# Shaping a nanobody against an EthD domain

A tryptophan sits in a surface loop of our target, a bacterial EthD domain-containing protein, offering a broad ring and a hydrogen-bond donor. Helices and further loops complete the site.

Target: MIRVTILYPNEQGAWFDLGYYLDSHIPLALDRLGSAVKGVWVDHGIGAGSQGPRPPFFAMCHFLADSSEAYEKALDPHREELAQDIGNYTNVKPLIQFSEVRLSR

Starting nanobody: QVQLVESGGGLAKPGGSLRLSCVATGTISSNNIKGWYRQAPGKDRELVAEITSSRSTHYADSVKGRFTISRDDAKNAVYLQMSDLKSEDTAVYYCNIKTWGREGYELVMYDYWGQGTRVTVSS

The two are predicted to dock like this:
């Protein structure tokens, strides 16, 4: 199984509307991706622990999928719609990483 | 091609007011962020205010309560009402529009910038 991680960097001048993200964007994404998404986690950055109060990322979203191919296939018809919605909740470019799940408990 | 034309800059006294306007021409996706950035002499360009297509607003801490951003989508315009002006507000103010799109499979953020309008606040 793989995880798709979408990271929103906490850059100078950046902002992130968590309310819109949770109430509008994530529901839209889950509706469009359908059964290709086997799990979802959304994290709100609260700090860097003992390294300081400023989180490197405003937020993270993790999708669980069977494979990158299954995820990308489900995403393909919706890429433009989901990209267009980004401007409703942030002024930063998200970072995206595909990762293999090697341990889960 | 997208072109942005700012107007409304000029000279103001401390405590005074100015209204900046920016009109865009060309084709822009309806889902965009319109905003104002500023650059003071010897400093980096900084965010002043942004407004989304859903009218959500975001301000720099230094201007909260004094500046108000608004947009008029029928005119393809964005406005900055500046009140209670201070000498530290002296800068060139730039209109900005951000849109999202793709180049192939890659997610791209497009930034469009105006040429700037100068605001000078002096006693």
């Amino acid at each position: 199984m793989i995880r798709v991680t979408i990271l929103y960097p906490n850059e100078q001048g950046a902002w992130f509307d968590l309310g819109y993200y949770l109430d509008s964007h994530i529901p839209l994404a889950l509706d469009r991706l359908g059964s290709a998404v086997k799990g979802v986690w959304v994290d709100h950055g609260i700090g860097a622990g003992s390294q300081g109060p400023r989180p490197p990322f405003f937020a993270m979203c993790h999708f669980l999928a069977d494979s990158s191919e299954a995820y990308e296939k489900a995403l393909d018809p919706h890429r433009e719609e989901l990209a267009q919605d980004i401007g409703n909740y942030t002024n930063v470019k998200p970072l995206i990483q595909f990762s293999e799940v090697r341990l889960s408990r | 091609q997208v072109q942005l034309v700012e107007s409304g800059g000029g000279l103001a006294k401390p405590g005074g007011s100015l209204r900046l306007s920016c009109v865009a021409t060309g084709t822009i996706s309806s889902n965009n962020i319109k905003g104002w950035y500023r650059q003071a002499p010897g400093k980096d360009r900084e965010l002043v205010a942004e407004i989304t297509s859903s009218r959500s607003t975001h301000y720099a801490d230094s201007v909260k309560g004094r500046f108000t951003i608004s947009r008029d989508d029928a005119k393809n315009a964005v406005y900055l009402q500046m009140s209670d002006l201070k000498s530290e507000d002296t800068a060139v103010y730039y209109c900005n529009i951000k849109t999202w799109g793709r180049e192939g499979y890659e997610l791209v953020m497009y930034d469009y910038w105006g040429q700037g309008t100068r605001v000078t606040v002096s006693s």

Every structure and binding effect here is computed, not measured. Numbering runs sequentially along each chain, without an antibody scheme. Each mutant is built on the best design so far, called the template, and compared with it. Substitutions are always in the binder.

## K98N+W100L

In the binder's CDR3 loop, K98 grazes target N91, while W100 packs against I86 and G87 and makes a backbone hydrogen bond with Q84. Briefly, what does K98N+W100L do to predicted binding?

Result: It impairs it severely. No reliable pose emerges. Losing the large ring may matter, but the two substitutions cannot be separated.

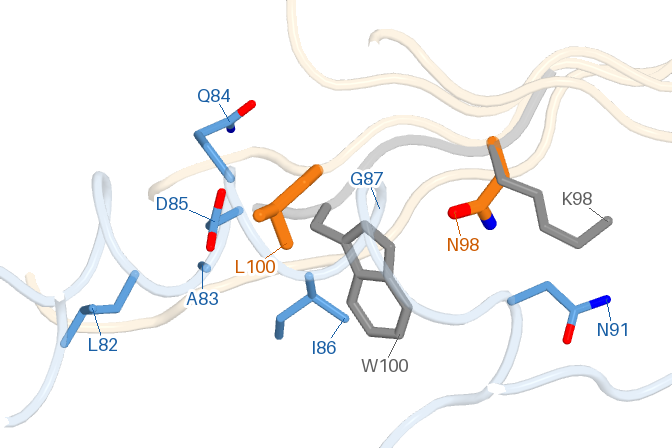
K98N+W100L laid onto the template's pose near target Q84, I86, G87 and N91, with old side chains gray, new ones orange and target residues blue. These views use one predicted model apiece and draw its polar contacts as dashes; the description keeps to bonds found in a majority of the models.

## N31K

Binder N31, in CDR1, rests against target Q84. How would you rate N31K for predicted binding?

Result: Harmful, most likely. Lysine still touches Q84, and binder T52 reaches N88, but W100 loses its hydrogen bond and framework L47 leaves target G13. The longer side chain may shift how the binder sits.

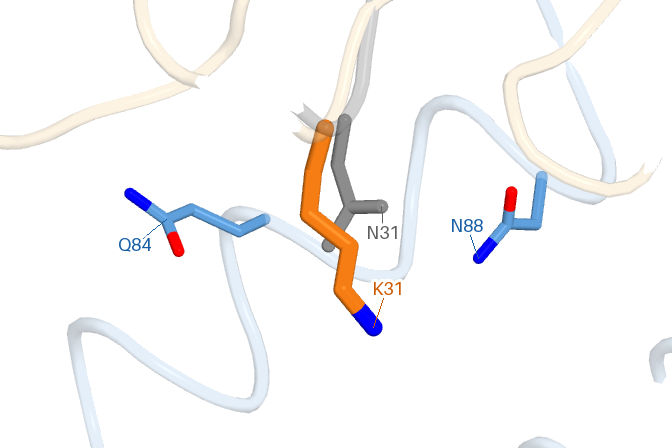
N31K beside target Q84 and N88.

## L107F

Binder L107, in CDR3, packs against target A83, I86 and P94 and forms a backbone hydrogen bond with K93. Would L107F make a stronger or weaker binder?

Result: Weaker, by prediction. Phenylalanine touches all these residues but loses the hydrogen bond, perhaps because its bulk displaces the backbone.

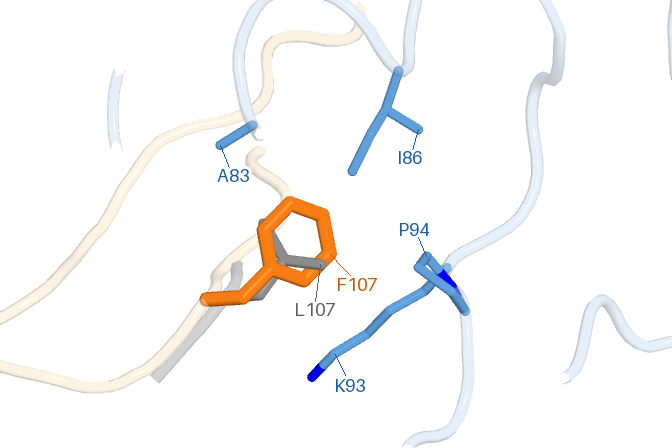
L107F among target A83, I86, K93 and P94.

## S54L

Binder S54, in CDR2, only brushes target N88. If we introduce S54L, should we expect the binder to improve?

Result: Yes, improvement is expected. Leucine packs against N88 and Y20, probably covering a tyrosine surface that serine cannot reach. This mutant becomes the template.

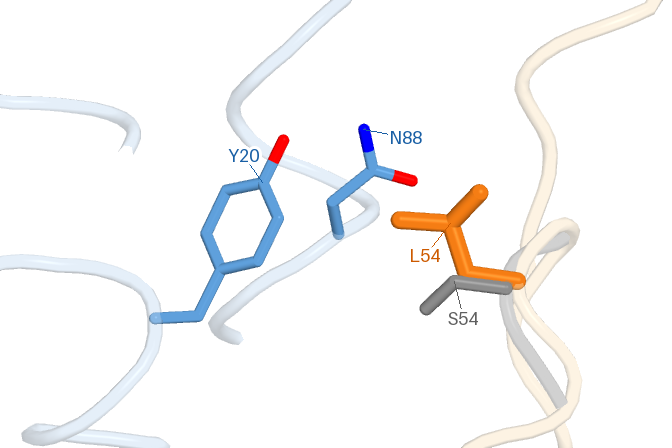
S54L beside target Y20 and N88.

## I33Y+W100Y

Binder I33, in CDR1, touches target W15, G87 and N91. W100 now lies against I86, V92, K93 and P94, still bonded to Q84. Does I33Y+W100Y help or hurt predicted binding?

Result: It hurts badly, leaving no dependable pose. Tyrosine may crowd the space at 33 or bury a hydroxyl at 100; either could be responsible.

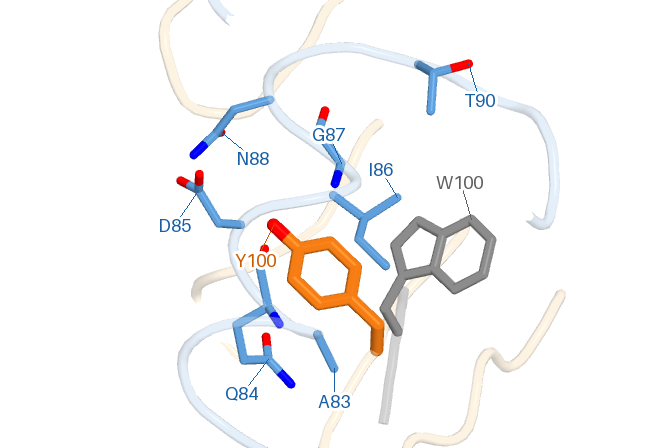
W100Y laid onto the template's pose near target Q84, I86 and G87.

## T52K

Binder T52, in CDR2, packs against target W15. Would T52K be a gain or a loss for binding?

Result: A large predicted loss. Yet lysine keeps W15, forms a salt bridge with D17, and packs against N88 while hydrogen-bonding to its backbone. These attractive contacts do not explain the outcome.

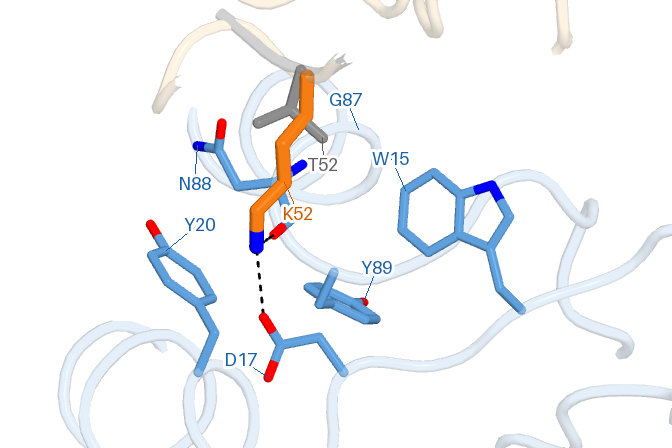
T52K near target W15, D17 and N88.

## L54I

Binder L54 covers target Y20 and N88. In brief, how does L54I affect predicted binding?

Result: No real effect. Isoleucine touches the same residues, suggesting that the exact branching matters little. The template keeps leucine.

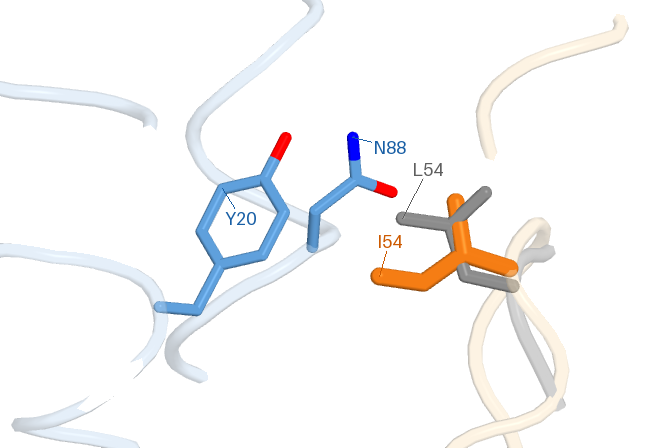
L54I beside target Y20 and N88.

## S29N

Binder S29, in CDR1, hydrogen-bonds to target Q84. How does S29N rate for predicted binding?

Result: Neutral, most likely. Asparagine merely skims E80 and Q84, and W100 also loses its bond to Q84. These hydrogen bonds appear dispensable. The template stays.

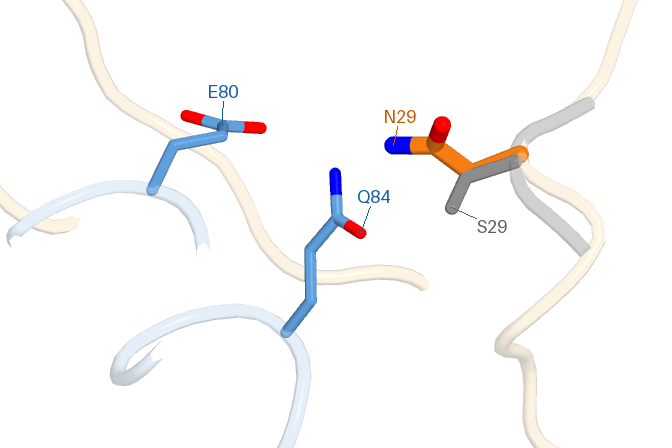
S29N near target E80 and Q84.

## S29K+N31S+L54F+Y105V

Binder S29 bonds to target Q84, which N31 now only grazes. L54 covers Y20 and N88, and Y105, in CDR3, leans on R79. Would you call this mutant a stronger or weaker binder?

Result: Weaker, in the prediction. K29 forms a salt bridge with E80, S31 bonds to the Q84 backbone, and F54 and V105 keep their partners. Nothing in these contacts identifies the cause.

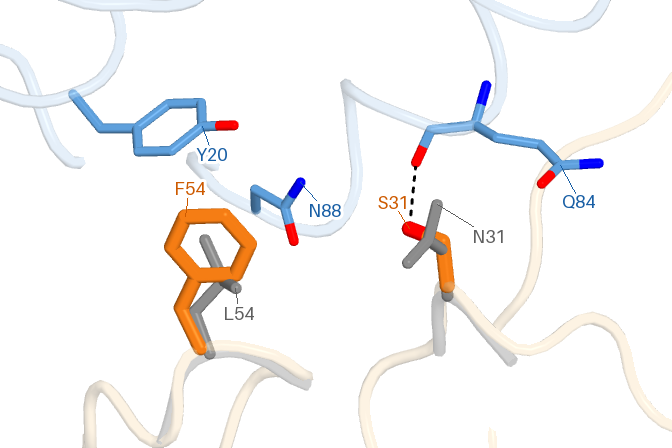
N31S and L54F with target Y20, Q84 and N88.

## R102F

Binder R102, in CDR3, packs against target R79, bringing like charges together. Should we expect R102F to improve the binder?

Result: No, expect no meaningful change. Phenylalanine touches R79 and A83, while W100 gains contact with A83 and L107 loses it. The apparent repulsion seems to cost little, and the template keeps arginine.

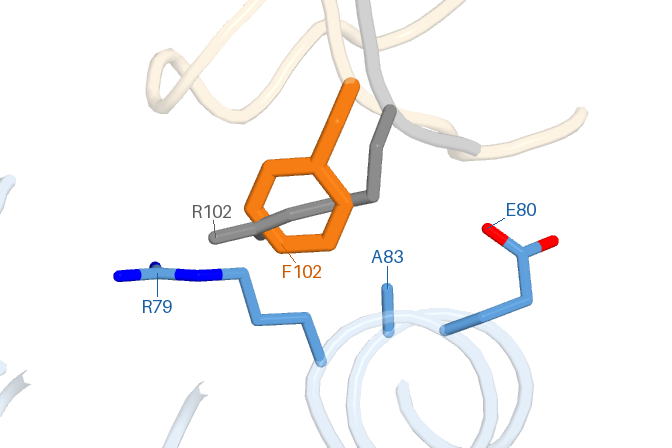
R102F near target R79, E80 and A83.

## N31Y+L107Y

Binder N31 grazes target Q84; L107 packs against A83, I86 and P94 and bonds to K93. Does N31Y+L107Y help or hurt?

Result: It hurts predicted binding. Y31 packs against Q84 and Y107 reaches I6 and I96, but the K93 hydrogen bond disappears, as do those from S29 and W100 to Q84. This echoes L107F, though Y31 may share the blame.

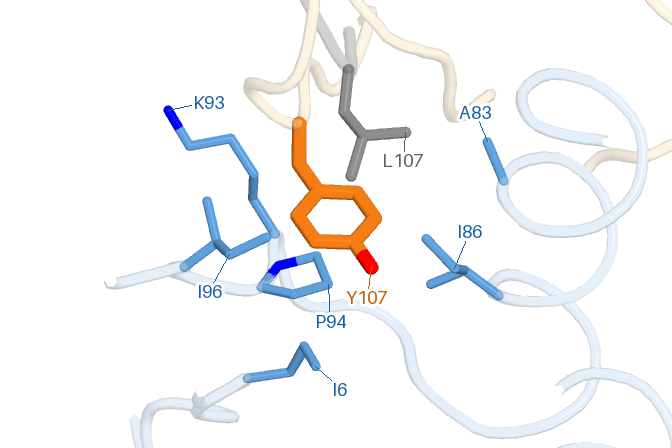
L107Y among target I6, I86, K93, P94 and I96.

## H58L

Binder H58, in CDR2, lies against target W15. Would H58L be a gain or a loss?

Result: A heavy predicted loss, with no credible pose. Histidine's flat, polar ring probably fits against tryptophan in a way that branched leucine cannot.

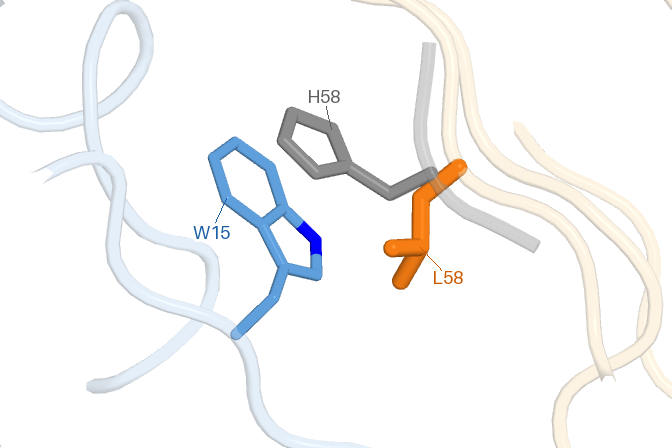
H58L beside target W15.

## N31T+W100F

Binder N31 skims target Q84, while W100 bonds to Q84 and packs against I86, V92, K93 and P94. Briefly, what does N31T+W100F do to predicted binding?

Result: It improves it. T31 touches G87, and F100 packs against I86, G87, N91, V92 and K93. R102 gains A83 and a backbone bond with E80, although positions 29 and 100 lose their bonds to Q84. The smaller, nonpolar ring may settle better, but threonine could contribute too. Both enter the template.

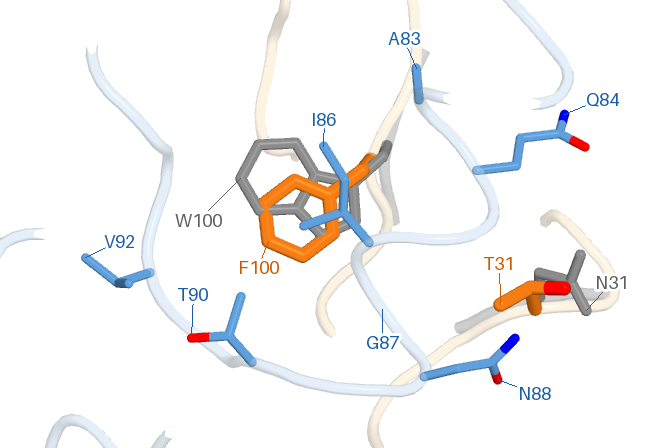
N31T+W100F near target Q84, I86, G87 and V92.

## S29V+S56R+R102Y+Y105R

Binder S29 now just brushes target Q84, and S56, in CDR2, brushes D17. R102 touches R79 and A83 and bonds to E80; Y105 leans on R79. How would you rate this set for predicted binding?

Result: Beneficial, most likely. V29 packs against Q84, and Y102 against R79 and A83. R56 forms a salt bridge with D17, while R105 pairs with E69 and D76 despite lying near R79. Binder L107 also reaches I96, and M109 meets K93. Charge pairing plausibly helps, though no substitution is isolated. All four join the template.

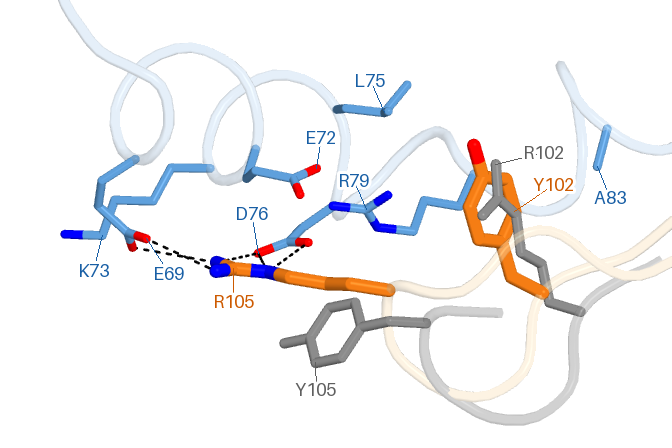
R102Y and Y105R near target E69, E72, D76, R79 and A83.

## I33V+T52A+S53D+F100N

Binder I33 touches target W15, G87 and N91; T52 touches W15; neighbouring S53 grazes N88. F100 spans A83, I86, G87, N91 and V92. Would this mutant bind more strongly or more weakly?

Result: Far more weakly, by prediction. V33 loses N91, A52 loses W15, and N100 retains only A83 and I86, while D53 still just grazes N88. Shrinking several side chains probably leaves the interface poorly filled.

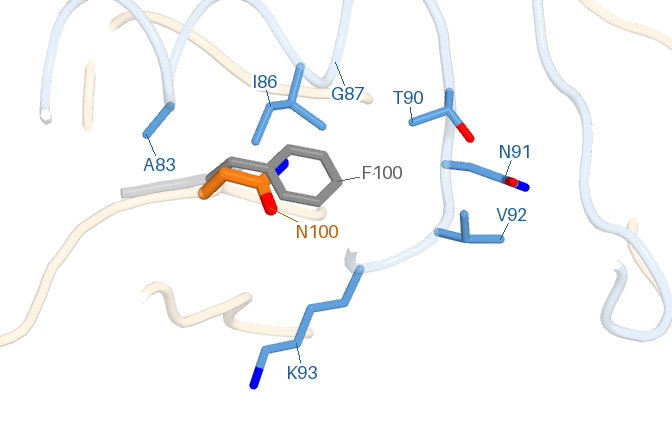
F100N near target A83, I86, G87, N91 and V92.

## T31N+T52D+H58N+F100Y

Binder T31 now rests on target Q84, T52 and H58 flank W15, and F100 covers the patch around I86. Should we expect this set to improve the binder?

Result: No, expect a steep decline. N31 hydrogen-bonds to Q84 and N88, and Y100 to the backbone of N91 and V92. N58 keeps W15, but D52 hardly reaches it, I33 loses it, and L107 loses its K93 bond. The new polar contacts seemingly cannot offset the disturbed packing.

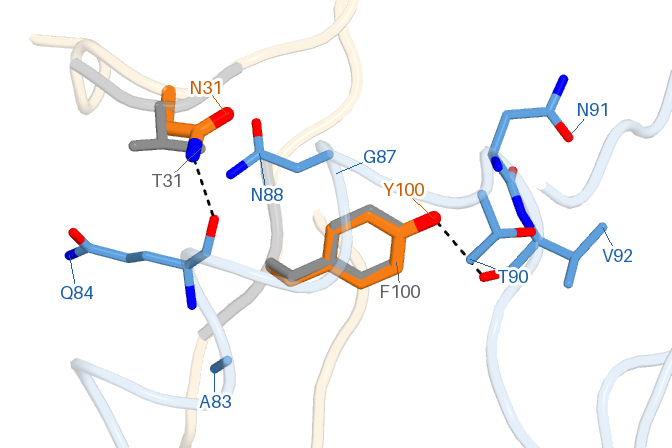
T31N and F100Y near target Q84, N88, N91 and V92.

## Y102N

Binder Y102 packs against target R79 and A83. Does Y102N help or hurt predicted binding?

Result: Neither. Asparagine keeps R79 and makes a backbone bond with E80, while binder F100 loses A83. Together with R102F, this suggests a tolerant position. The template keeps tyrosine.

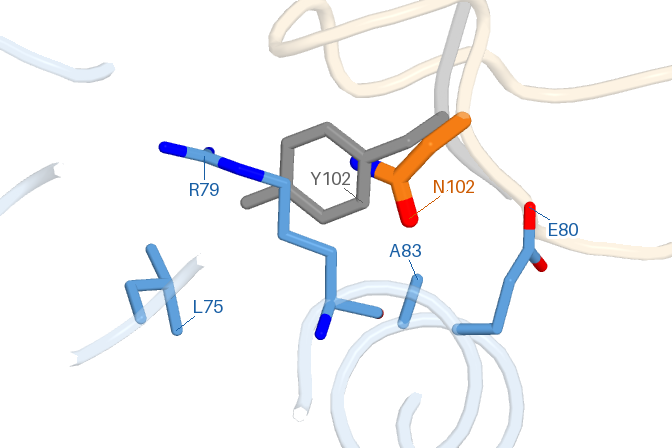
Y102N near target R79, E80 and A83.

## What this target wants

The best design carries S29V+N31T+S54L+S56R+W100F+R102Y+Y105R. It is predicted to bind far better than the starting nanobody, with a confidently modelled interface.

Final nanobody: QVQLVESGGGLAKPGGSLRLSCVATGTIVSTNIKGWYRQAPGKDRELVAEITSLRRTHYADSVKGRFTISRDDAKNAVYLQMSDLKSEDTAVYYCNIKTFGYEGRELVMYDYWGQGTRVTVSS

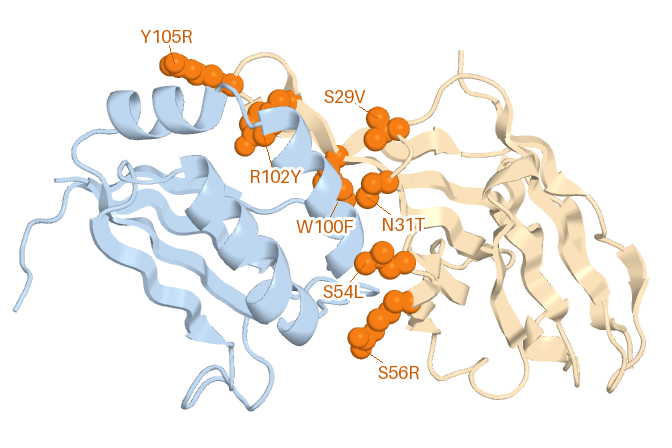
The final complex, with the target pale blue, the binder pale orange and side chains that differ from the start as orange spheres.

The predictions favor keeping binder I33, T52 and H58 around target W15, with E50 hydrogen-bonding to W15 and N91. Every mutant altering 33, 52 or 58 fares much worse, though only T52K and H58L are tested alone.

They also favor leucine or isoleucine at binder position 54 against target Y20, phenylalanine at 100 over I86 and V92, and leucine at 107 with its backbone bond to K93. Arginines at 56 and 105 complement target D17, E69 and D76. Support for these arginines, F100 and T31 comes only from combined substitutions, while positions 29 and 102 appear more forgiving.

The predictions argue against lysine at 31 or 52, aromatic rings at 107, and trading close packing for extra hydrogen bonds or salt bridges.